Designing a minibinder against a Streptomyces serine/threonine protein kinase

A tryptophan on one of the target's helices is the most distinctive residue of this site, which continues across neighboring strands and loops. The target is a Streptomyces serine/threonine protein kinase, possibly just one domain of it, and the binder is a 68-residue minibinder. All structures and binding outcomes here are computed from models, not measured.

Target sequence: MLSAAPATASPAPGFLAPDQLPPHASSPWRAGDVTDGLPDPEPFCMDGALPDEPGGTHHRVYGTEYDTGAVQVTVVSRTPEAAGELAARLERRAAGCAADWQAENPDGTADGQDYGTVDAGDSAHVYGVHTAPPESEHGVSLFGIAREGSTVTLVRWAQMGTLDDAPVDAFRGTTATAVHNLRH

Starting binder sequence: GIHMKLRLKSADGRLLVIAAYEIEDGFLVNVQVFDPDGELLSEEYEIVDDEEELKALIYRKAEEFRES

Predicted structure:
């Protein structure tokens, strides 16, 4: 078998570089290595929605020094149709995240926003979620969900705060870059 | 990949999850608290430079969790 090209997974699609995340005023972003499989824990509101395709699922984690983190998960599906179904499922999860959280936390508050499509790839869409448990700190997330061919990418950006604190315009740019990087 | 994961449960059923990931020149630490039903109540990110700082951070977050 010395002469056989490995039947191992294809090189992972390109991932966001740290400087392609929304700029943080006080800290550069730092990133881990692109890693096989799903992140553990799975991204907020996406538990069980992401397949762990052998050789086709990868992730990268990112952080700043000041309570801001991100994760990108990329799934190479068997077909463009399967990728389309996955993207739609992730979008339903993001769109329903605040309501689902609120249903389980009636004493808290939650707010969801649909920030619309991003003109990149075959599809790209941005959502925001704010959660406020009683007597606890607020959390804010932005989700970028995009597809190019058979490949789906999900980017979650998160910190303490509210949607007013979230860098939506920059994150729309990050989402576009994430899908453009898939073509690498 | 993930370097370390710690789970602690409080007497009132809340769950602290600390996950540490290797990154360039350090560790990215994600600290999450969940309610007894598994819903995320709070989330923090922090970067530490080495294993000694990681241990100190974990100890501090565990202590804060027990006091809340």
């Amino acid at each position: 078998m010395l002469s056989a090209a490995p039947a191992t997974a294809s090189p992972a699609p390109g991932f966001l570089a740290p400087d392609q995340l929304p700029p943080h005023a006080s800290s550069p972003w730092r990133a881990g290595d692109v890693t096989d499989g799903l992140p553990d824990p799975e991204p907020f509101c996406m538990d069980g929605a992401l397949p762990d395709e052998p050789g086709g699922t990868h992730h990268r984690v990112y952080g700043t020094e000041y309570d801001t983190g991100a994760v990108q998960v990329t799934v190479v599906s068997r077909t463009p149709e399967a990728a389309g179904e996955l993207a739609a499922r992730l979008e339903r999860r993001a769109a329903g995240c605040a309501a689902d959280w609120q249903a389980e936390n009636p004493d808290g508050t939650a707010d969801g926003q649909d920030y619309g499509t991003v003109d990149a790839g075959d599809s790209a869409h941005v959502y925001g979620v704010h959660t406020a448990p009683p007597e606890s700190e607020h959390g804010v997330s932005l989700f970028g969900i995009a597809r190019e061919g058979s490949t789906v990418t999900l980017v979650r950006w998160a910190q303490m705060g509210t949607l007013d604190d979230a860098p939506v315009d920059a994150f729309r740019g990050t989402t576009a870059t994430a899908v453009h990087n898939l073509r690498h | 990949g993930i370097h370390m994961k710690l789970r602690l449960k409080s007497a009132d059923g809340r769950l602290l999850v600390i996950a540490a990931y290797e990154i360039e020149d350090g560790f990215l630490v994600n600290v999450q608290v969940f309610d007894p039903d598994g819903e995320l109540l709070s989330e923090e990110y922090e970067i530490v430079d080495d294993e000694e700082e990681l241990k100190a951070l974990i100890y501090r977050k565990a202590e804060e969790f027990r006091e809340s």

The binder meets the target with a four-stranded sheet and its loops, one of which hydrogen-bonds to that tryptophan, Trp101. Each variant is compared with the parent sequence, meaning the best design up to that point.

The first change is Glu43→Arg, on the binder's fourth strand, where the glutamate forms a salt bridge with the target's Arg156. The variant is predicted to bind worse, and no reliable binding arrangement emerges. Replacing an attractive charge pair with two positive side chains is the likely cause.

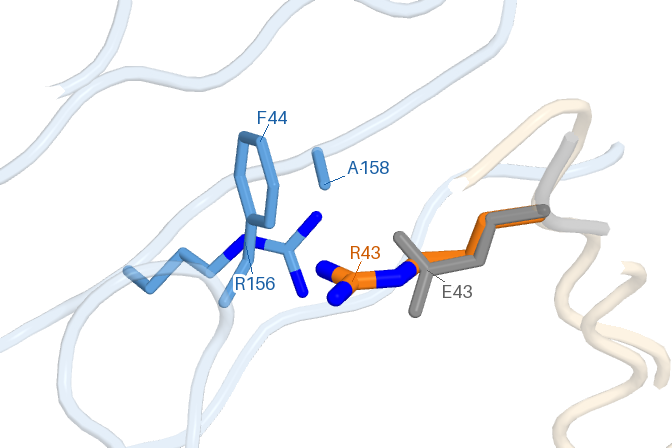
Glu43→Arg laid onto the parent's pose near target Phe44, Arg156 and Ala158, with the old side chain gray, the new one orange and target residues blue. Each close-up shows one of several predicted models, with close polar atoms joined by dashes; the text counts only contacts that most of the models share.

Leu28→His and Glu43→Tyr come together. The binder's Leu28, on the third strand, rests against target Val61, Tyr62 and Gly63, while Glu43 pairs with Arg156. This variant is expected to be a much weaker binder, and its placement is uncertain. It both makes a nonpolar contact polar and removes the salt bridge's charge, so the blame cannot be divided.

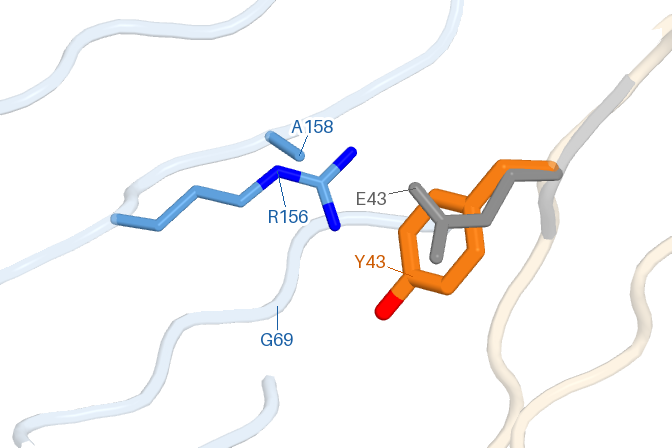
Glu43→Tyr overlaid on the parent's pose, with target Gly69, Arg156 and Ala158.

Ile47→Leu alters a fourth-strand residue that lies against the target's Arg30, Gly63 and Thr64. The change is predicted to impair binding severely, leaving no dependable model of the complex. The two side chains are isomers, so shape probably matters: isoleucine branches nearer the backbone, which also suits a strand.

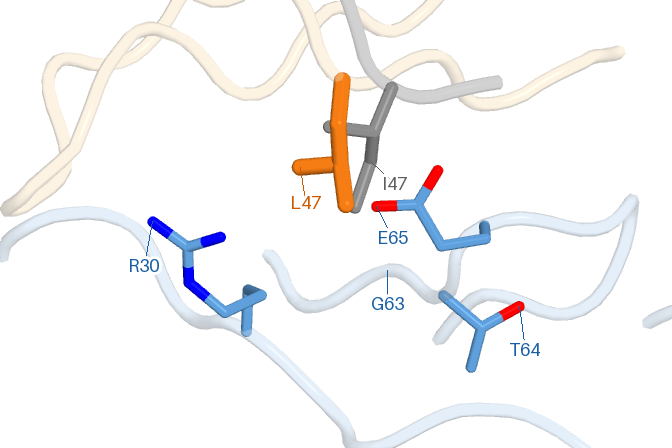
Ile47→Leu beside target Arg30, Gly63, Thr64 and Glu65.

On the second strand, Ala19→Gln lengthens a side chain that only grazes target Asp40 and Pro41. It is expected to enhance affinity and is carried forward. The glutamine touches the same residues just as lightly, and the binder's Lys5 stops packing against Asp40, so the contacts do not explain the gain.

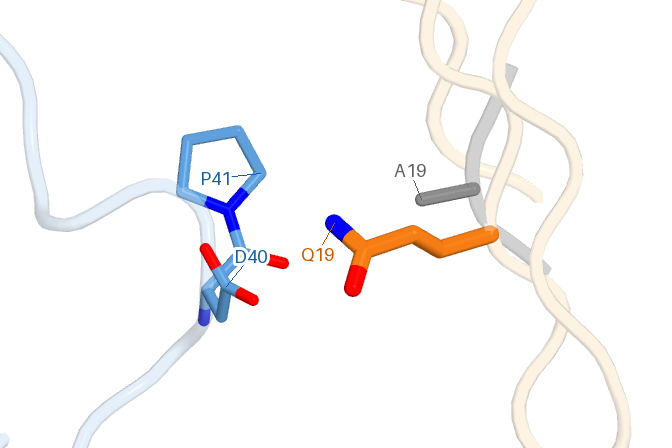
Ala19→Gln near target Asp40 and Pro41.

Gln32→Lys adds a positive charge on the third strand, where the glutamine brushes the target's Pro41. The variant is predicted to bind far worse and has no convincing docked structure. So light a contact hardly accounts for this, and proximity to the target's acidic Asp40 loop evidently does not guarantee that a lysine helps.

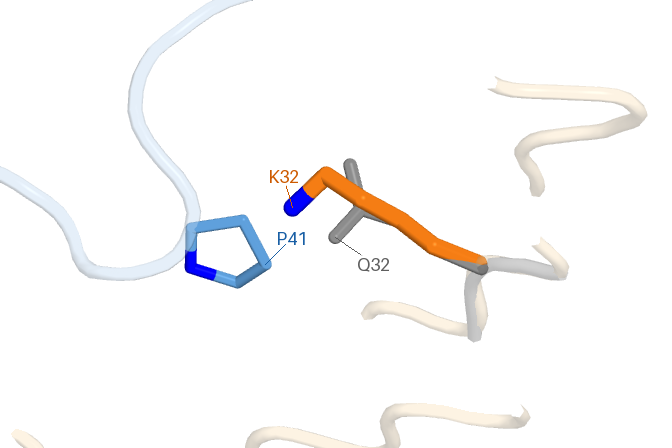
Gln32→Lys superimposed on the parent's pose, next to target Pro41.

The next variant combines Val17→Gln and Glu46→Gly. Val17, on the second strand, sits against target Pro41, while Glu46, on the fourth, has no lasting target contact. Together they are expected to reduce affinity. Gln17 only skims Asp40 and Pro41, and Gly46 only skims Thr64. The binder's Gln19 and Tyr21 gain hydrogen bonds to the Asp40 backbone, but Lys5 loses its own and Phe34 leaves Pro41. Poorer cover of the proline, a strand loosened by glycine, or both could be responsible.

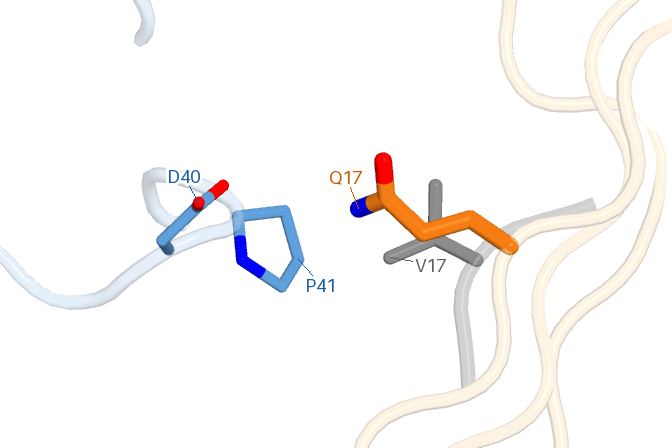
Val17→Gln with target Asp40 and Pro41.

Glu39→Lys reverses the charge of a binder loop residue that leans on the target's Glu104. The result is expected to be a weaker binder. The lysine still lies against Glu104 but forms no salt bridge, which suggests that an opposite charge brings little without the geometry to pair it.

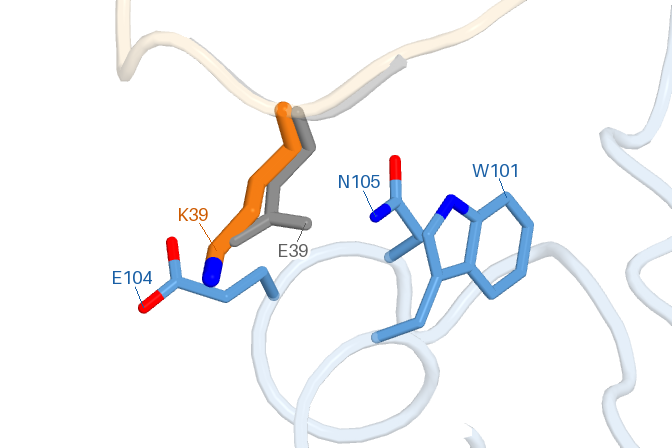
Glu39→Lys beside target Trp101, Glu104 and Asn105.

Glu43→Lys and Tyr45→Trp both fall on the fourth strand. Glu43 pairs with target Arg156, while Tyr45 makes a backbone hydrogen bond with Asp67 and lies along Asp67, Thr68 and Gly69. The pair is predicted to impair binding greatly, and the binder cannot be placed with confidence. Repulsion from Arg156 would fit the earlier Glu43→Arg result; the larger ring may also crowd the site, but its effect is not isolated.

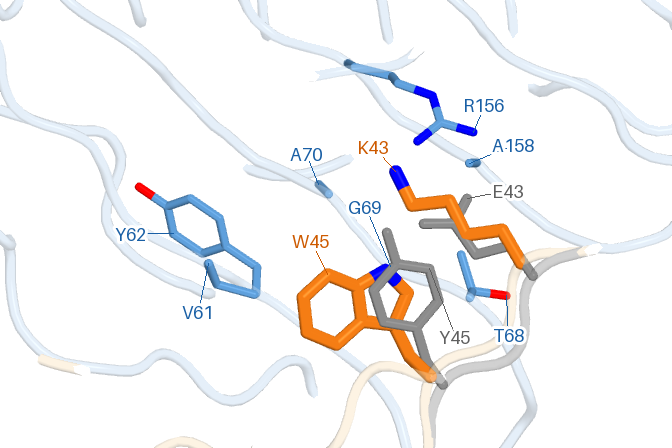
Tyr45→Trp and Glu43→Lys laid onto the parent's pose, with target residues including Thr68, Gly69, Arg156 and Ala158.

Tyr45→Phe removes just the hydroxyl from the ring lying on target Asp67, Thr68 and Gly69. It is predicted to improve binding and joins the parent sequence. Phe45 keeps those contacts and the backbone hydrogen bond, and also reaches Ala158. A wholly nonpolar ring probably settles more easily against that alanine, with no hydroxyl to strip of water.

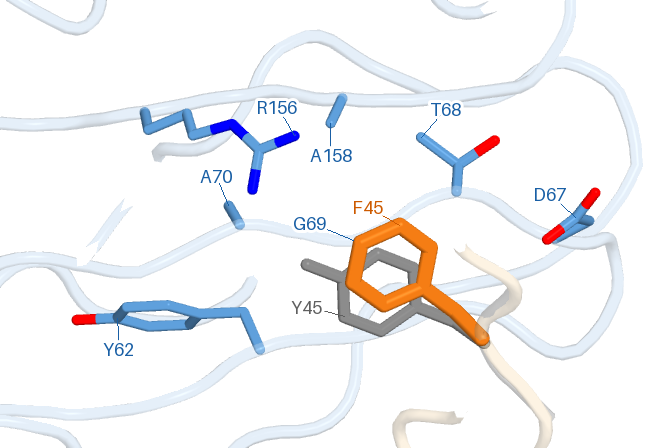
Tyr45→Phe among target residues including Asp67, Thr68, Gly69 and Ala158.

Leu28→Val shortens the binder side chain that spans target Val61, Tyr62 and Gly63. The variant is expected to be a far weaker binder. Valine retains only Val61, and although the binder's Tyr21 now packs against and hydrogen-bonds to His59, Phe45 loses its packing with Asp67 and Ala158. Leucine's reach seems to help seat the whole sheet.

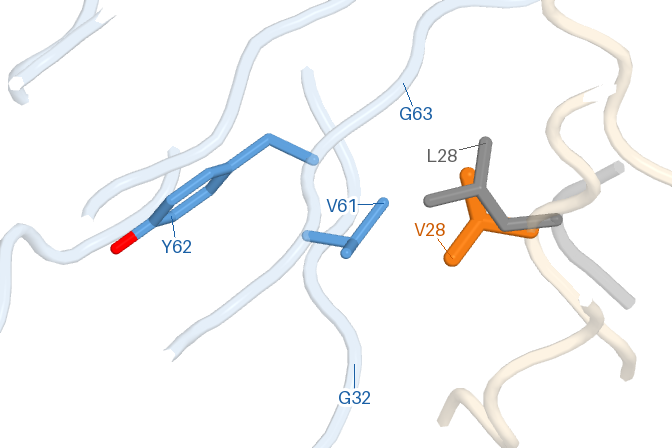
Leu28→Val near target Gly32, Val61, Tyr62 and Gly63.

Tyr21→Gln replaces a second-strand ring that rests on the target's Val61. This is expected to reduce affinity sharply, and the modelled complex becomes unreliable. A flexible polar side chain is probably a poor substitute for a broad aromatic face against valine.

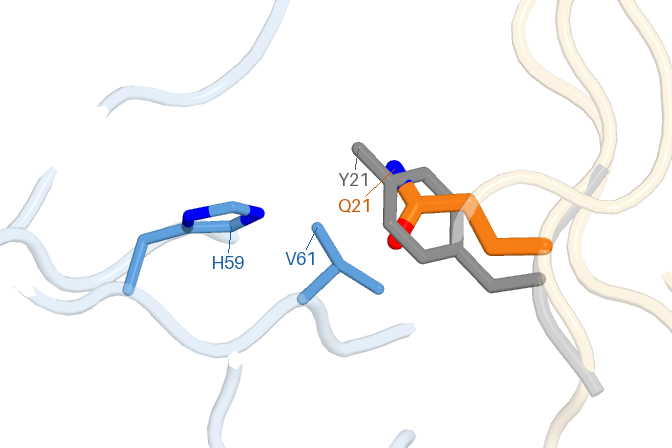
Tyr21→Gln with target His59 and Val61.

Asp35→Asn and Glu39→Ser remove two negative charges from one binder loop. Asp35 makes only glancing contact with target Asn105, and Glu39 lies against Glu104. The variant is predicted to bind better, and both changes are kept. Each new residue hydrogen-bonds to Asn105, and Ser39 stays against Glu104, while the binder's Ile47 loses contact with Glu65. Short, neutral polar groups plausibly suit this helix better than the original acids or the long Lys39, though neither change can be credited alone.

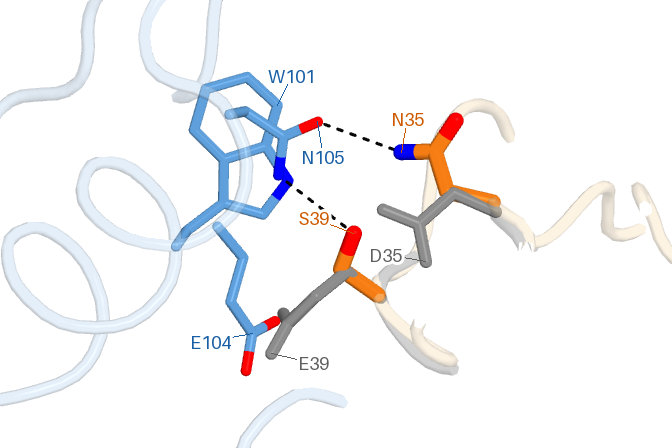
Glu39→Ser and Asp35→Asn beside target Trp101, Glu104 and Asn105.

Phe45→Lys puts a charged chain in place of the ring that covers target Asp67, Thr68, Gly69 and Ala158, at a position that also makes a backbone hydrogen bond with Asp67. It is predicted to bind much worse. The binder adopts a different pose, in which Lys45 has no consistent target contact. The ring appears to act as an anchor that a charge near Asp67 cannot replace.

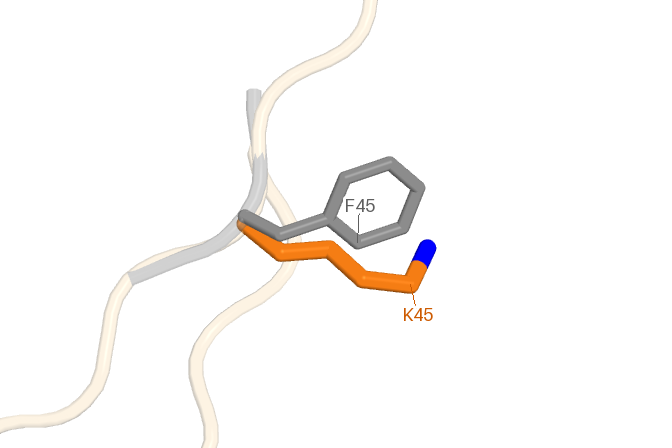
Phe45→Lys with the parent binder laid onto the new pose, where no target residue is close enough to draw.

Glu46→Phe changes a fourth-strand residue that has no persistent contact with the target. The variant is expected to be a stronger binder and becomes the parent sequence. Phe46 makes no regular contact either, but the binder's Ile47 regains target Glu65, and its Glu44 comes near the like-charged Asp67. The benefit may be indirect, since phenylalanine favors strands more than glutamate or glycine does, but the contacts leave the cause open.

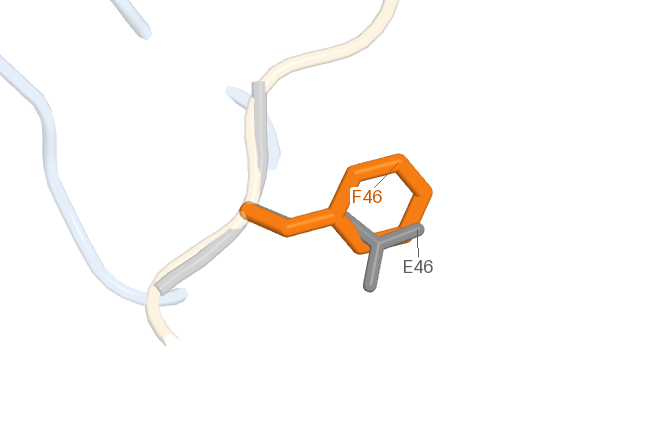
Glu46→Phe, with no target residue near enough to be shown.

Leu41→Met, also on the fourth strand, alters the side chain resting on target Pro133. Predicted binding is about the same, so leucine stays. Methionine touches the proline only lightly, suggesting some tolerance in how closely this contact fits.

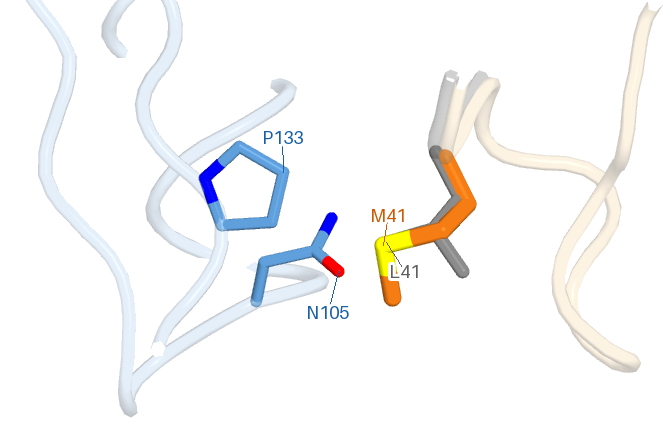
Leu41→Met near target Asn105 and Pro133.

Phe34→Val removes a third-strand ring that lies against the target's Pro41. Expected affinity is essentially unchanged, and the change is not adopted. Valine has no stable target contact, and the binder's Lys5 loses its hydrogen bond to the Asp40 backbone, so neither interaction seems essential here.

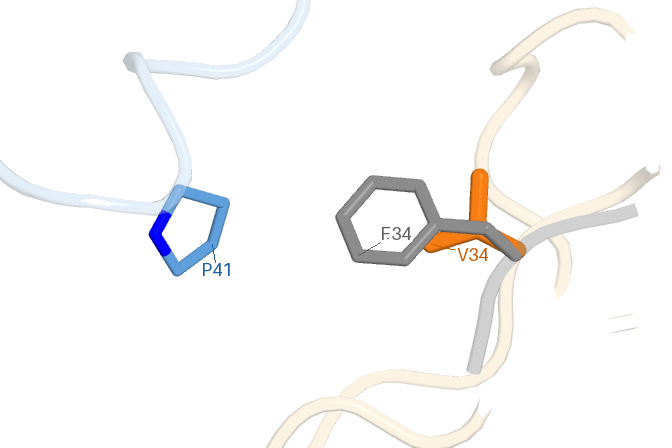
Phe34→Val next to target Pro41.

Tyr21→Lys replaces the binder ring that now hydrogen-bonds to target His59 as well as covering Val61. The change is predicted to impair binding heavily. Lysine keeps both contacts, but the binder's Lys5 loses its hydrogen bond to the Asp40 backbone, Arg7 loses its salt bridge with Asp40, and Glu44 moves away from Asp67. Taken with Tyr21→Gln, this suggests that the ring's rigid shape helps position the surrounding interface.

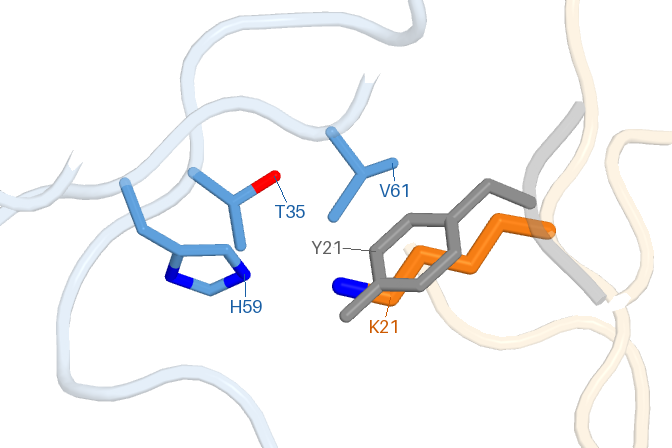
Tyr21→Lys with target Thr35, His59 and Val61.

Leu28→Val returns in the current parent sequence, where leucine still spans target Val61, Tyr62 and Gly63. It is expected to reduce affinity, though less drastically than before. This time valine keeps only Gly63. The binder's Ile23 gains contact with Ala31, Glu24 loses its backbone hydrogen bond with Arg30, and Glu44 withdraws from Asp67. In both backgrounds, valine seems too short to cover this stretch of strand.

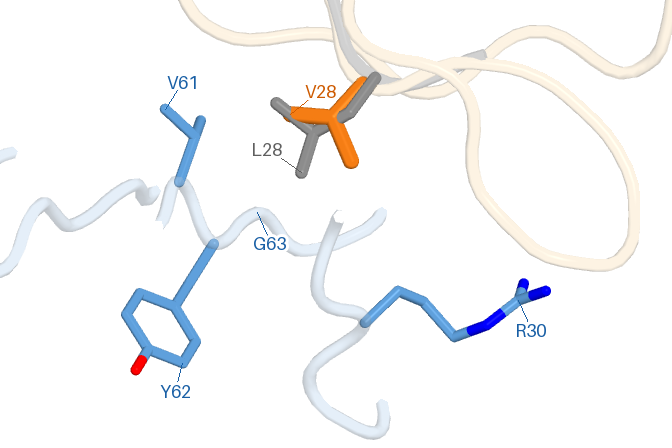
Leu28→Val beside target Arg30, Val61, Tyr62 and Gly63.

The best design overall carries Ala19→Gln, Asp35→Asn, Glu39→Ser, Tyr45→Phe and Glu46→Phe. It is predicted to bind far better than the starting design, and its interface is modelled with confidence.

Final binder sequence: GIHMKLRLKSADGRLLVIQAYEIEDGFLVNVQVFNPDGSLLSEEFFIVDDEEELKALIYRKAEEFRES

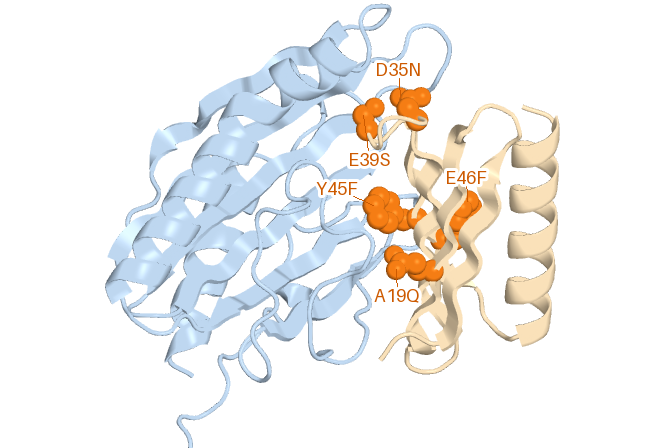
The whole final complex, with the target pale blue, the binder pale orange and the side chains that differ from the start as orange spheres.

For this target, the predictions favor closely fitted nonpolar and aromatic side chains on the binder's sheet: Tyr21 against target His59 and Val61, Leu28 across Val61 to Gly63, Phe45 over Asp67 to Gly69 and Ala158, and Ile47 against Arg30, Thr64 and Glu65. They also favor an acid at binder position 43 to pair with Arg156, and short, neutral hydrogen-bonding residues at 35 and 39 facing Asn105, a preference seen only as a pair. Gln19 and Phe46 help in the models without a clear contact to explain why, while positions 34 and 41 tolerate the nonpolar replacements tried.

The predictions argue against a positive charge opposite Arg156, flexible polar chains in place of the rings at binder positions 21 and 45, and lysine at 32 or 39. Even conservative swaps deserve caution where the fit is close, since valine at 28 and leucine at 47 are both expected to weaken binding.